# Mutating a minibinder against RecQ-mediated genome instability protein 2

The target was RecQ-mediated genome instability protein 2.

Target sequence: MSGGKFAQPARKLHAQDILQLQNIGDQWCFREDTFSFSVHLIWAQGKVVSYSQDKNEVTLDDGGFKITVTNCQNIPGGNSWILEGQYVMVVGEIEQVGNTRVVQAIKMADLSTNTVHQSTWKHEVAEIKMLLKQNPSMCR

Starting binder sequence: MSEAERKIKELFKKSKNADEALERFLELADSAESPEETVALLREFRDALRDPEKSGGVVDPGYWNSSMKEIDELDKGNRYLQ

Predicted complex (target, then binder):
């Protein structure tokens, strides 16, 4: 019985889902009817529609919804490869900065040449939601 | 052989390459009658993209190295997809 816990796997979520997360008791939660789960790490994907190298911030568009990704300089391999027009994935943590919800980057990868993962993103999000519906213990 | 596995095998038999298989997969997944079917199809489709025996040789091995390997490595670090 160690003092540590297993890290929660990253939740694959659409930008729209991320923007709708609720903070309850200092924990971010997805909530839809009677279905809910906690969110510690986000796996997001989208098109880079703006990149501020000065701020190390990227804005991603996923299905018409935009999220801001911060701390891009801290990803493995650095952020020098990031360009507008790319399709990327990001793993990161949700933070609320004033009225703005952001994802603080931990990992990012360029998926611009990965047509399959771009086209099946919505199915991957559905997969994670279905897995969580079927395994309540994972919703913690 | 699961129903999803059968459907994906038939899908690749009708496809010339990975791009055509992807288009057929998207149509098949859109016609699925349940979320469980959609996910089963997705899982079988991903497996076939990485395994020439499952795709009947339709997927060029170079496709895997250029498109799938990086994502698989990132997904392996995510406990859901072990």
């Amino acid at each position: 019985m160690s003092g540590g816990k297993f890290a929660q796997p990253a939740r694959k979520l659409h930008a729209q889902d991320i923007l709708q997360l609720q903070n309850i008791g200092d924990q971010w939660c997805f909530r839809e009817d009677t279905f809910s789960f906690s969110v510690h790490l986000i796996w997001a994907q989208g098109k880079v529609v703006s990149y501020s190298q000065d701020k190390n911030e990227v804005t991603l568009d996923d299905g018409g919804f935009k999220i801001t990704v911060t701390n891009c300089q801290n990803i493995p391999g650095g952020n020098s490869w990031i360009l507008e027009g790319q399709y990327v994935m990001v793993v990161g943590e949700i933070e609320q900065v004033g009225n703005t919800r952001v994802v603080q980057a931990i990992k990012m990868a360029d998926l611009s040449t990965n047509t399959v993962h771009q086209s099946t993103w919505k199915h991957e999000v559905a997969e994670i939601k279905m897995l969580l519906k079927q395994n309540p213990s994972m919703c913690r | 052989m699961s129903e999803a596995e059968r459907k994906i095998k038939e899908l690749f038999k009708k496809s010339k390459n990975a791009d055509e298989a992807l288009e057929r997969f998207l149509e098949l997944a859109d016609s699925a009658e349940s979320p469980e079917e959609t996910v089963a199809l997705l899982r079988e489709f991903r497996d076939a993209l990485r395994d020439p025996e499952k795709s009947g040789g339709v997927v060029d091995p170079g496709y895997w190295n250029s498109s799938m390997k990086e994502i698989d490595e990132l997904d392996k670090g995510n406990r859901y997809l072990q």

Every structure and binding outcome described here was predicted by computer, and none was measured.

## Step 1: Asp30Ser/Thr38Val/Asn78Arg/Tyr80Ala

Asp30Ser/Thr38Val/Asn78Arg/Tyr80Ala came out ahead of the starting binder in the prediction and became the working design. The binder gave up Asp30's salt bridge to target Lys122, Asn78's hydrogen bond to the backbone of target Ala10, and Tyr80's packing around target Pro9, Ile128 and Leu132. Val38, like the threonine, only grazed target His123. Elsewhere, binder Arg46 gained a salt bridge to target Glu124. That may have helped, but the contacts at the mutated sites did not explain the gain.

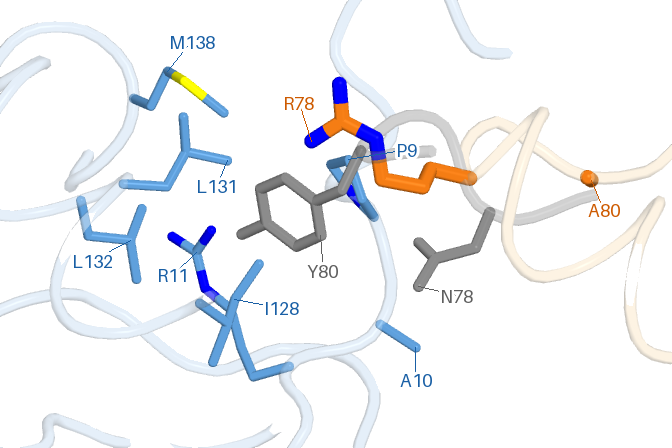
Asn78Arg and Tyr80Ala near target Pro9, Ala10, Ile128 and Leu132, with old side chains gray, new ones orange and target residues blue. Throughout, dashed lines are the polar contacts of just the one model drawn; the text follows the consensus of the predictions, so the two can differ.

## Step 2: Phe25Ile/Arg43Lys

Phe25Ile/Arg43Lys was predicted to be strongly deleterious and was dropped. In the working design, Phe25 of helix 2 lay against target Thr120 and His123, while Arg43 of helix 3 paired with target Glu127. The variant could not be placed reliably, so its contacts were unknown. Isoleucine lacks the flat ring and lysine the broad guanidinium group, and either loss could have mattered.

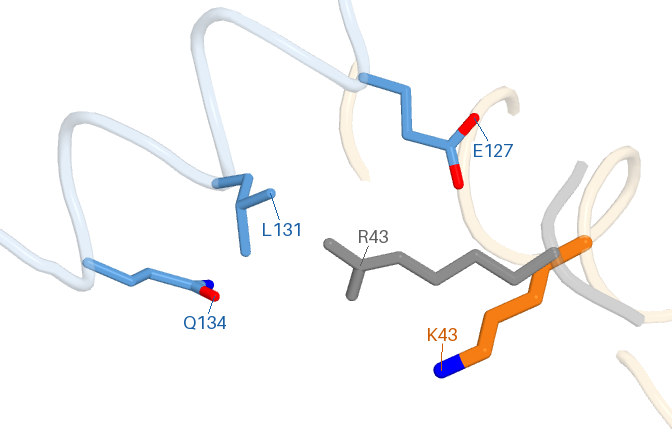
Arg43Lys with target Glu127, Leu131 and Gln134.

## Step 3: Glu33Lys/Arg78Asn

Glu33Lys/Arg78Asn was predicted to be neutral, and the working design stood. Binder loop position 33 made no lasting contact with either charge. The restored Asn78 traded arginine's contact with target Pro9 for a hydrogen bond to the Ala10 backbone and packing against Ile128. This near-reversion suggested that Arg78 had not been the main source of the gain in step 1.

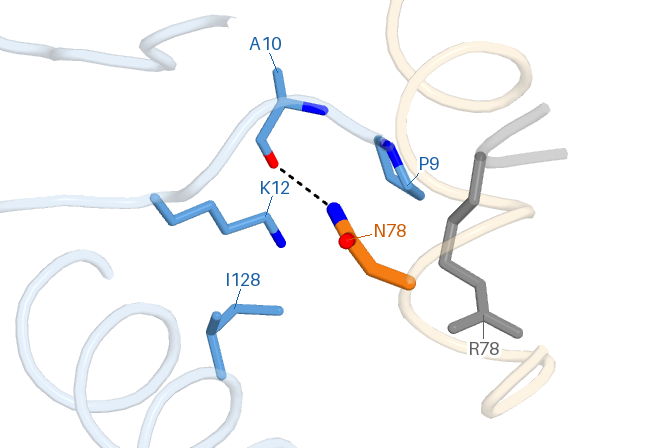
Arg78Asn with target Pro9, Ala10 and Ile128, the old binder overlaid on the new pose.

## Step 4: Leu22Asp/Leu42Tyr

Leu22Asp/Leu42Tyr gave a far poorer predicted binder and was discarded. Binder Leu22 had covered target Thr115, Val116 and Ser119, and binder Leu42 had rested on His123, Glu124 and Glu127, farther along the target's helical face. No trustworthy arrangement emerged for the variant. Burying a carboxylate is costly, and tyrosine may have crowded a space suited to leucine.

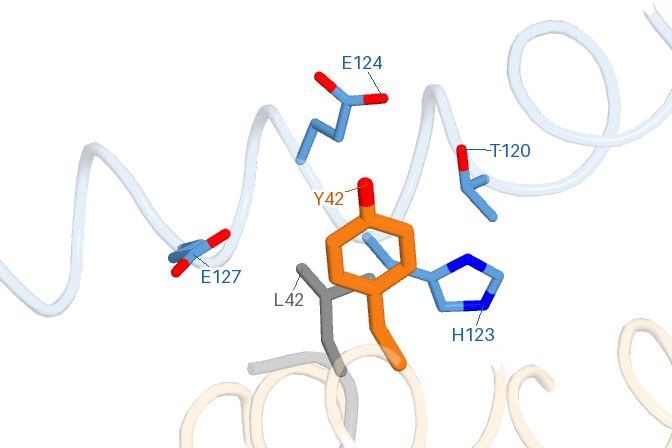
Leu42Tyr with target Thr120, His123, Glu124 and Glu127.

## Step 5: Phe25Glu/Leu26Arg/Ala29Val/Tyr63Arg

With Phe25Glu/Leu26Arg/Ala29Val/Tyr63Arg, the binder came out far behind in the prediction, and nothing was kept. Charged residues replaced side chains that had packed against the target: Phe25 on Thr120 and His123, Leu26 on Ser119, and Tyr63 on Val116. The variant's position was too uncertain to read contacts from, but exchanging so much nonpolar surface for charge was a plausible cause.

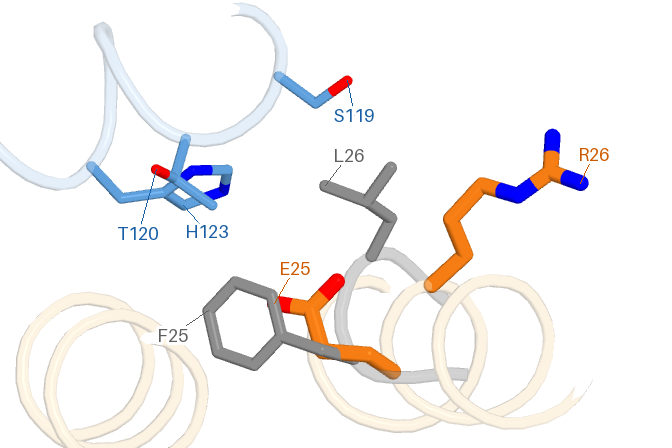
Leu26Arg and Phe25Glu with target Ser119, Thr120 and His123, the variant overlaid on the earlier pose.

## Step 6: Ala29Gln/Pro35Met/Glu70Lys/Leu74Tyr

Ala29Gln/Pro35Met/Glu70Lys/Leu74Tyr was predicted to be highly deleterious and was set aside. The larger binder side chains did find partners: Gln29 met target His123, Met35 reached Ala126, and Tyr74 touched Val91 as well as Trp43. However, reversing the charge at position 70 in helix 4 removed a salt bridge to target Lys107. Binder Phe25 also left target His123, and binder Asp19 lost its hydrogen bond to target Thr115. These losses may have outweighed the added packing.

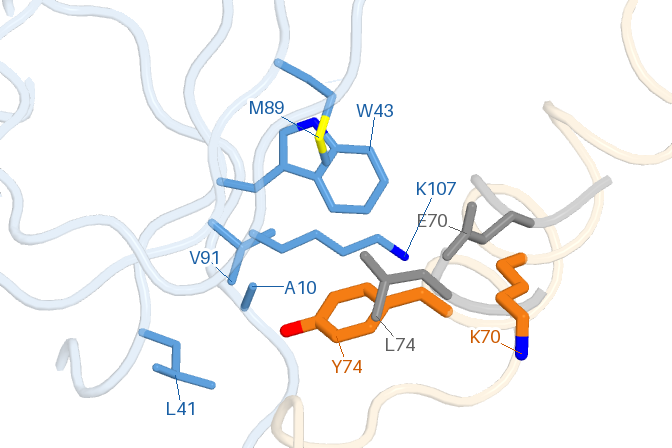
Leu74Tyr and Glu70Lys with target Trp43, Met89, Val91 and Lys107.

## Step 7: Arg46Ala/Asp75Pro

The prediction put Arg46Ala/Asp75Pro far behind the working design, which was retained. Binder Arg46 had formed salt bridges with target Glu124 and Glu127, and binder Asp75 with target Lys12. Each also sat near a like charge on the target, Lys12 and Glu124 respectively, suggesting a network of alternating charges. The variant had no dependable placement. It lacked the binder's side of that network, and proline may also have distorted helix 4.

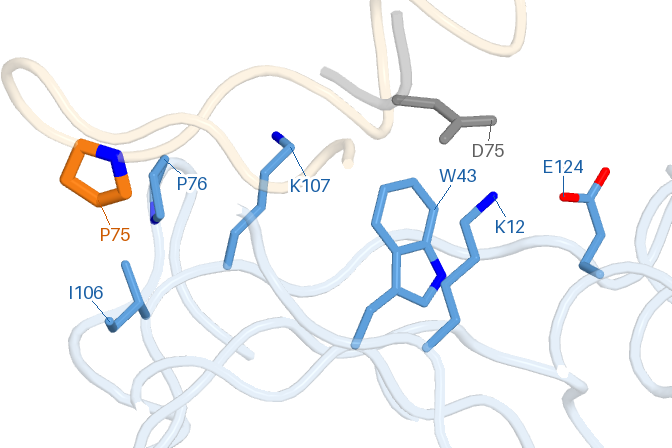
Asp75Pro with target Lys12, Trp43 and Glu124, the variant overlaid on the earlier pose.

## Step 8: Glu36Lys/Leu49Ala

Glu36Lys/Leu49Ala made a much poorer predicted binder and was not adopted. On binder helix 3, Lys36 leaned on target Met130 as the glutamate had, while Ala49 lost leucine's faint touch on target Val116. The binder shifted, gaining some contacts but losing others, including Asp19's hydrogen bond to target Thr115. The small local changes did not account for so large a drop.

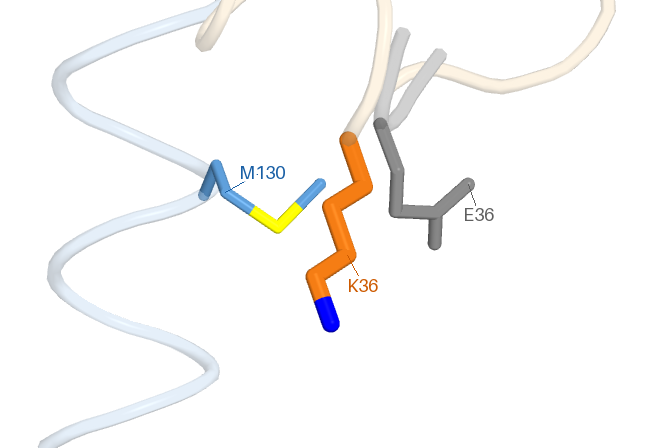
Glu36Lys with target Met130.

## Step 9: Leu11Ala/Ala18Leu

Leu11Ala/Ala18Leu was predicted to be beneficial, and both mutations entered the working design. Position 11, in binder helix 1, had no stable target contact before or after. In helix 2, Leu18 reached target Val116, which alanine had not, and binder Tyr63 gained a hydrogen bond to target Asn114. Extra hydrophobic cover for the valine was the likelier explanation, although neither mutation was tested alone.

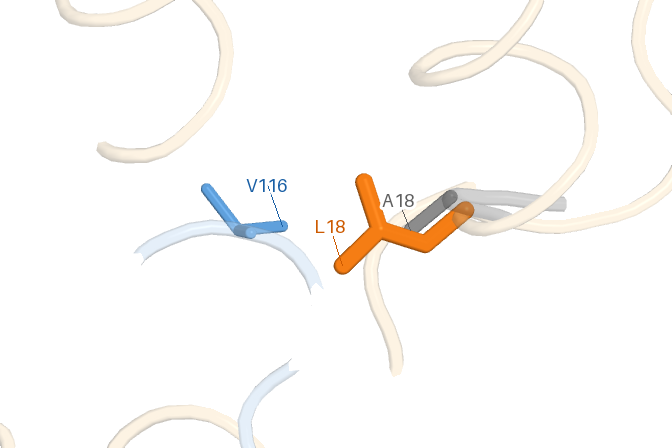
Ala18Leu with target Val116.

## Step 10: Val38Ala/Leu42Phe/Lys69Glu/Asp75Glu

Val38Ala/Leu42Phe/Lys69Glu/Asp75Glu came out behind the new working design in the prediction and was dropped. Binder Phe42 kept leucine's partners and added target Thr120, Ala38 no longer brushed target His123, and position 69 stayed out of the interface. Binder Glu75 preserved the salt bridge to target Lys12 but left Trp43. Binder Leu26, Ile71 and Leu74 also lost packing, so the larger residues at 42 and 75 may have disturbed the surrounding fit.

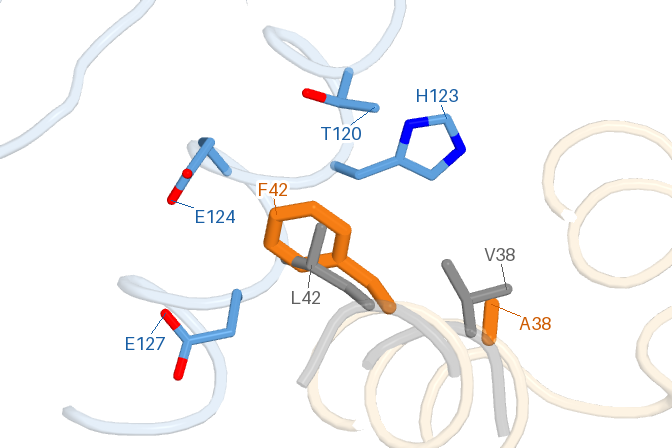
Leu42Phe and Val38Ala with target Thr120, His123, Glu124 and Glu127.

## Step 11: Lys9Ala/Arg46Met/Asp75Glu/Arg79Tyr

Lys9Ala/Arg46Met/Asp75Glu/Arg79Tyr yielded a poorer predicted binder, leaving the working design unchanged. Binder position 9 made no lasting contact, Tyr79 gained packing against target Pro9, and Glu75 this time held both target Lys12 and Trp43. Binder Met46 lay against target Thr120 but could not replace arginine's salt bridges to Glu124 and Glu127. Losing those charge pairs was the most evident candidate for the decline.

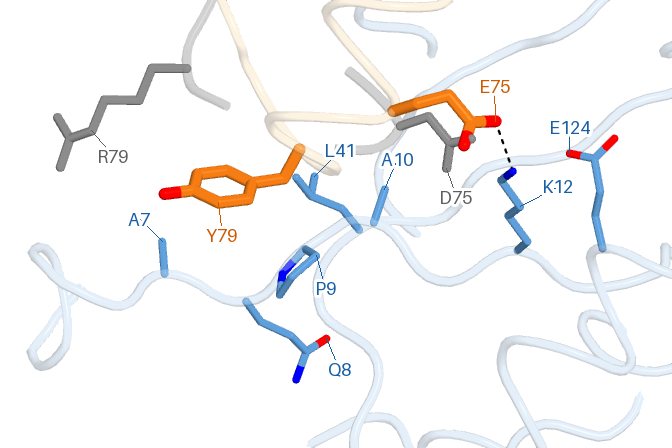
Asp75Glu and Arg79Tyr with target Pro9, Lys12 and Glu124.

## Step 12: Leu49Tyr/Asp75Phe

Leu49Tyr/Asp75Phe was predicted to be severely deleterious and was rejected. Binder Tyr49 engaged target Val116 more fully than leucine had. Phe75, however, found no stable partner, forfeiting aspartate's contacts with target Lys12 and Trp43, and the binder moved on the target. Added nonpolar contact around Val116 apparently could not make up for this.

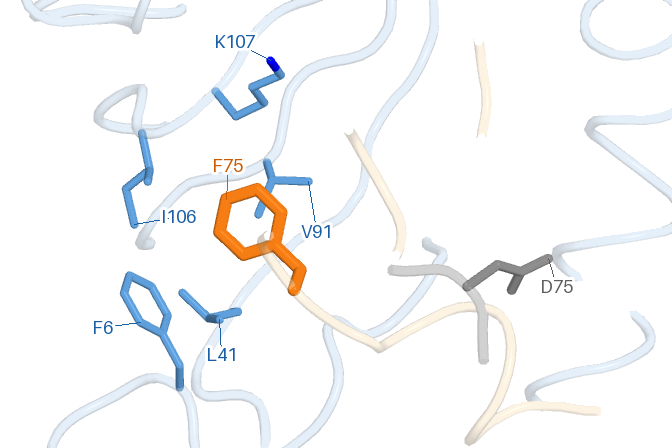
Asp75Phe with target Phe6, Leu41, Val91 and Lys107, the old binder overlaid on the new pose.

## Step 13: Ala29Asn/Pro35Ile/Glu70Trp/Arg79Thr

Ala29Asn/Pro35Ile/Glu70Trp/Arg79Thr fell far behind in the prediction and was not carried forward. The binder docked differently. Its Trp70 lay along target Thr113, Asn114, Val116 and His117, whereas Glu70 had paired with Lys107. Its Ile35 took the patch of target His123, Glu124 and Glu127 previously held by binder Leu42, while Asn29 and Thr79 made little or no contact. As in step 6, losing the acid at 70 may have removed an anchor, though both variants also changed binder positions 29 and 35.

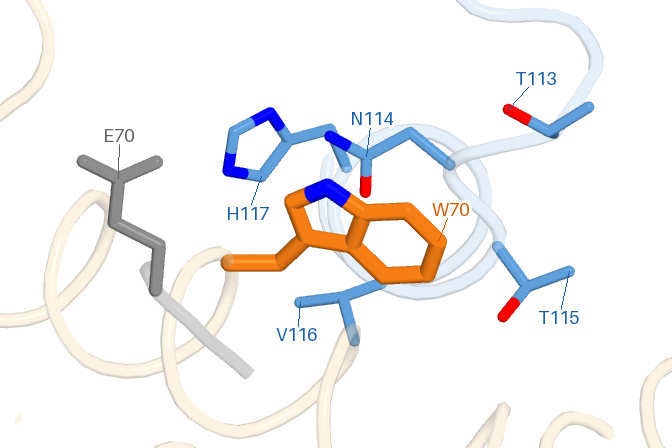
Glu70Trp with target Thr113, Asn114, Val116 and His117, the old binder overlaid on the new pose.

## Step 14: Glu36Phe/Arg43Lys/Tyr63Leu/Asp75Val

The Glu36Phe/Arg43Lys/Tyr63Leu/Asp75Val variant was a far poorer predicted binder and was discarded. Binder Phe36 still met target Met130, and Val75 still met Trp43, but polar contacts suffered as the pose slid. Val75 could not pair with target Lys12, Lys43 scarcely reached target Glu127, and Leu63 lost the hydrogen bond to target Asn114. Binder Arg46 also parted from target Glu124. Packing alone seemed insufficient to hold the original arrangement.

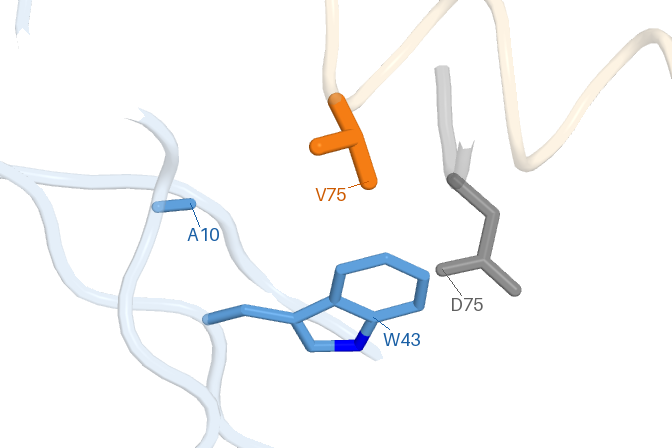
Asp75Val with target Ala10 and Trp43, the old binder overlaid on the new pose.

## Step 15: Pro35Trp/Asp75Tyr

Together, Pro35Trp/Asp75Tyr were predicted to be strongly deleterious, so neither was kept. Binder Trp35 rested on target Ala126, where proline had only skimmed Met130. Tyr75 packed against target Trp43 and Val91 at the expense of the salt bridge to Lys12. The result again suggested that position 75 needed charge more than bulk, although the tryptophan could have shared the blame.

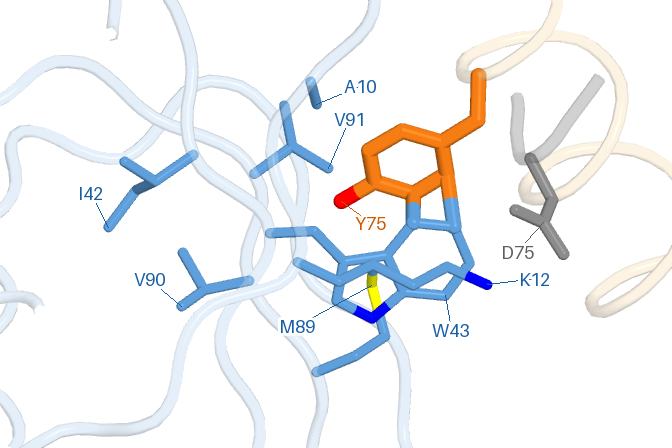
Asp75Tyr with target Lys12, Trp43 and Val91.

## Step 16: Phe25Trp/Tyr63Ser

Phe25Trp/Tyr63Ser came out far behind in the prediction, and the working design stayed. Binder Trp25 kept phenylalanine's partners, target Thr120 and His123, but the short Ser63 lost contact with target Asn114. The binder shifted, and its Arg46 lost the salt bridge to target Glu124. Either the larger ring or the missing loop contact could have unsettled the fit.

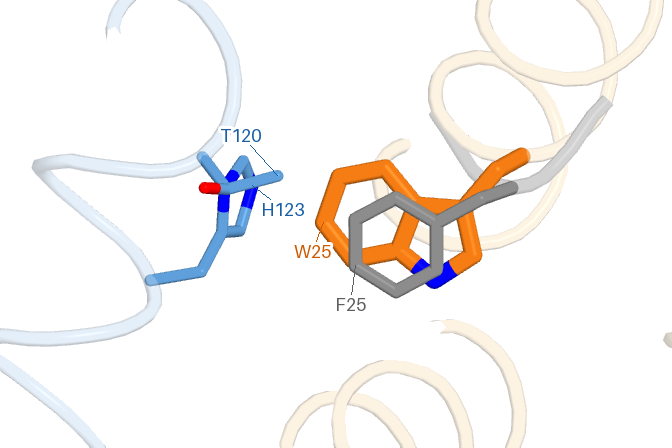
Phe25Trp with target Thr120 and His123.

## The final design

The best design was the one from step 9, a far better predicted binder than the start, with a confidently modelled interface. It carried Leu11Ala/Ala18Leu/Asp30Ser/Thr38Val/Asn78Arg/Tyr80Ala.

Final binder sequence: MSEAERKIKEAFKKSKNLDEALERFLELASSAESPEEVVALLREFRDALRDPEKSGGVVDPGYWNSSMKEIDELDKGRRALQ

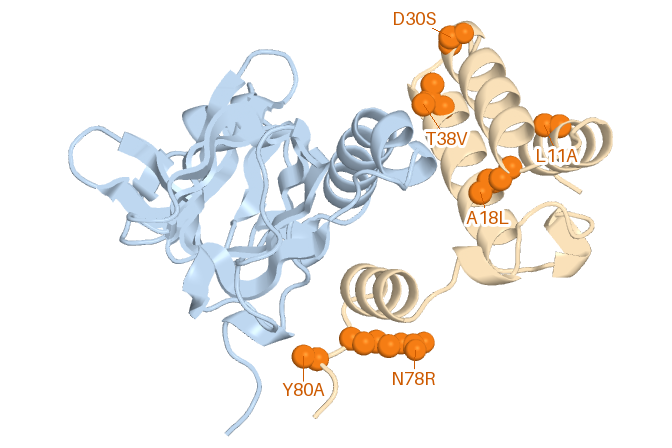
The final complex, with the target pale blue, the binder pale orange and side chains that differ from the start as orange spheres.

## What the predictions favored

Mutations always came in groups, so preferences at single positions remained inferences. Along the target's helical face from Thr115 to Met130, the predictions favored nonpolar binder side chains: leucines at 18, 22 and 26 around target Val116 and Ser119, phenylalanine at 25 against Thr120 and His123, and binder Val39 and Leu42 near target Glu127. Variants with an aromatic residue at 42, or any tested replacement at 25, fared worse.

They also favored matched charges: binder Arg43 and Arg46 facing the target's acidic Glu124 and Glu127 patch, Glu70 facing target Lys107, and Asp75 facing target Lys12. Variants with glutamate at 75 lost less than those with an uncharged residue there. Binder Tyr63 supplied a hydrogen bond to target Asn114, and binder Ile71 and Leu74 covered target Trp43, whereas the contacts of binder Asp30 and Tyr80 appeared dispensable.

The predictions argued against putting charge into the nonpolar face, enlarging binder positions 29 and 35, and trading the central salt bridges for bulk, even when that bulk made new contacts.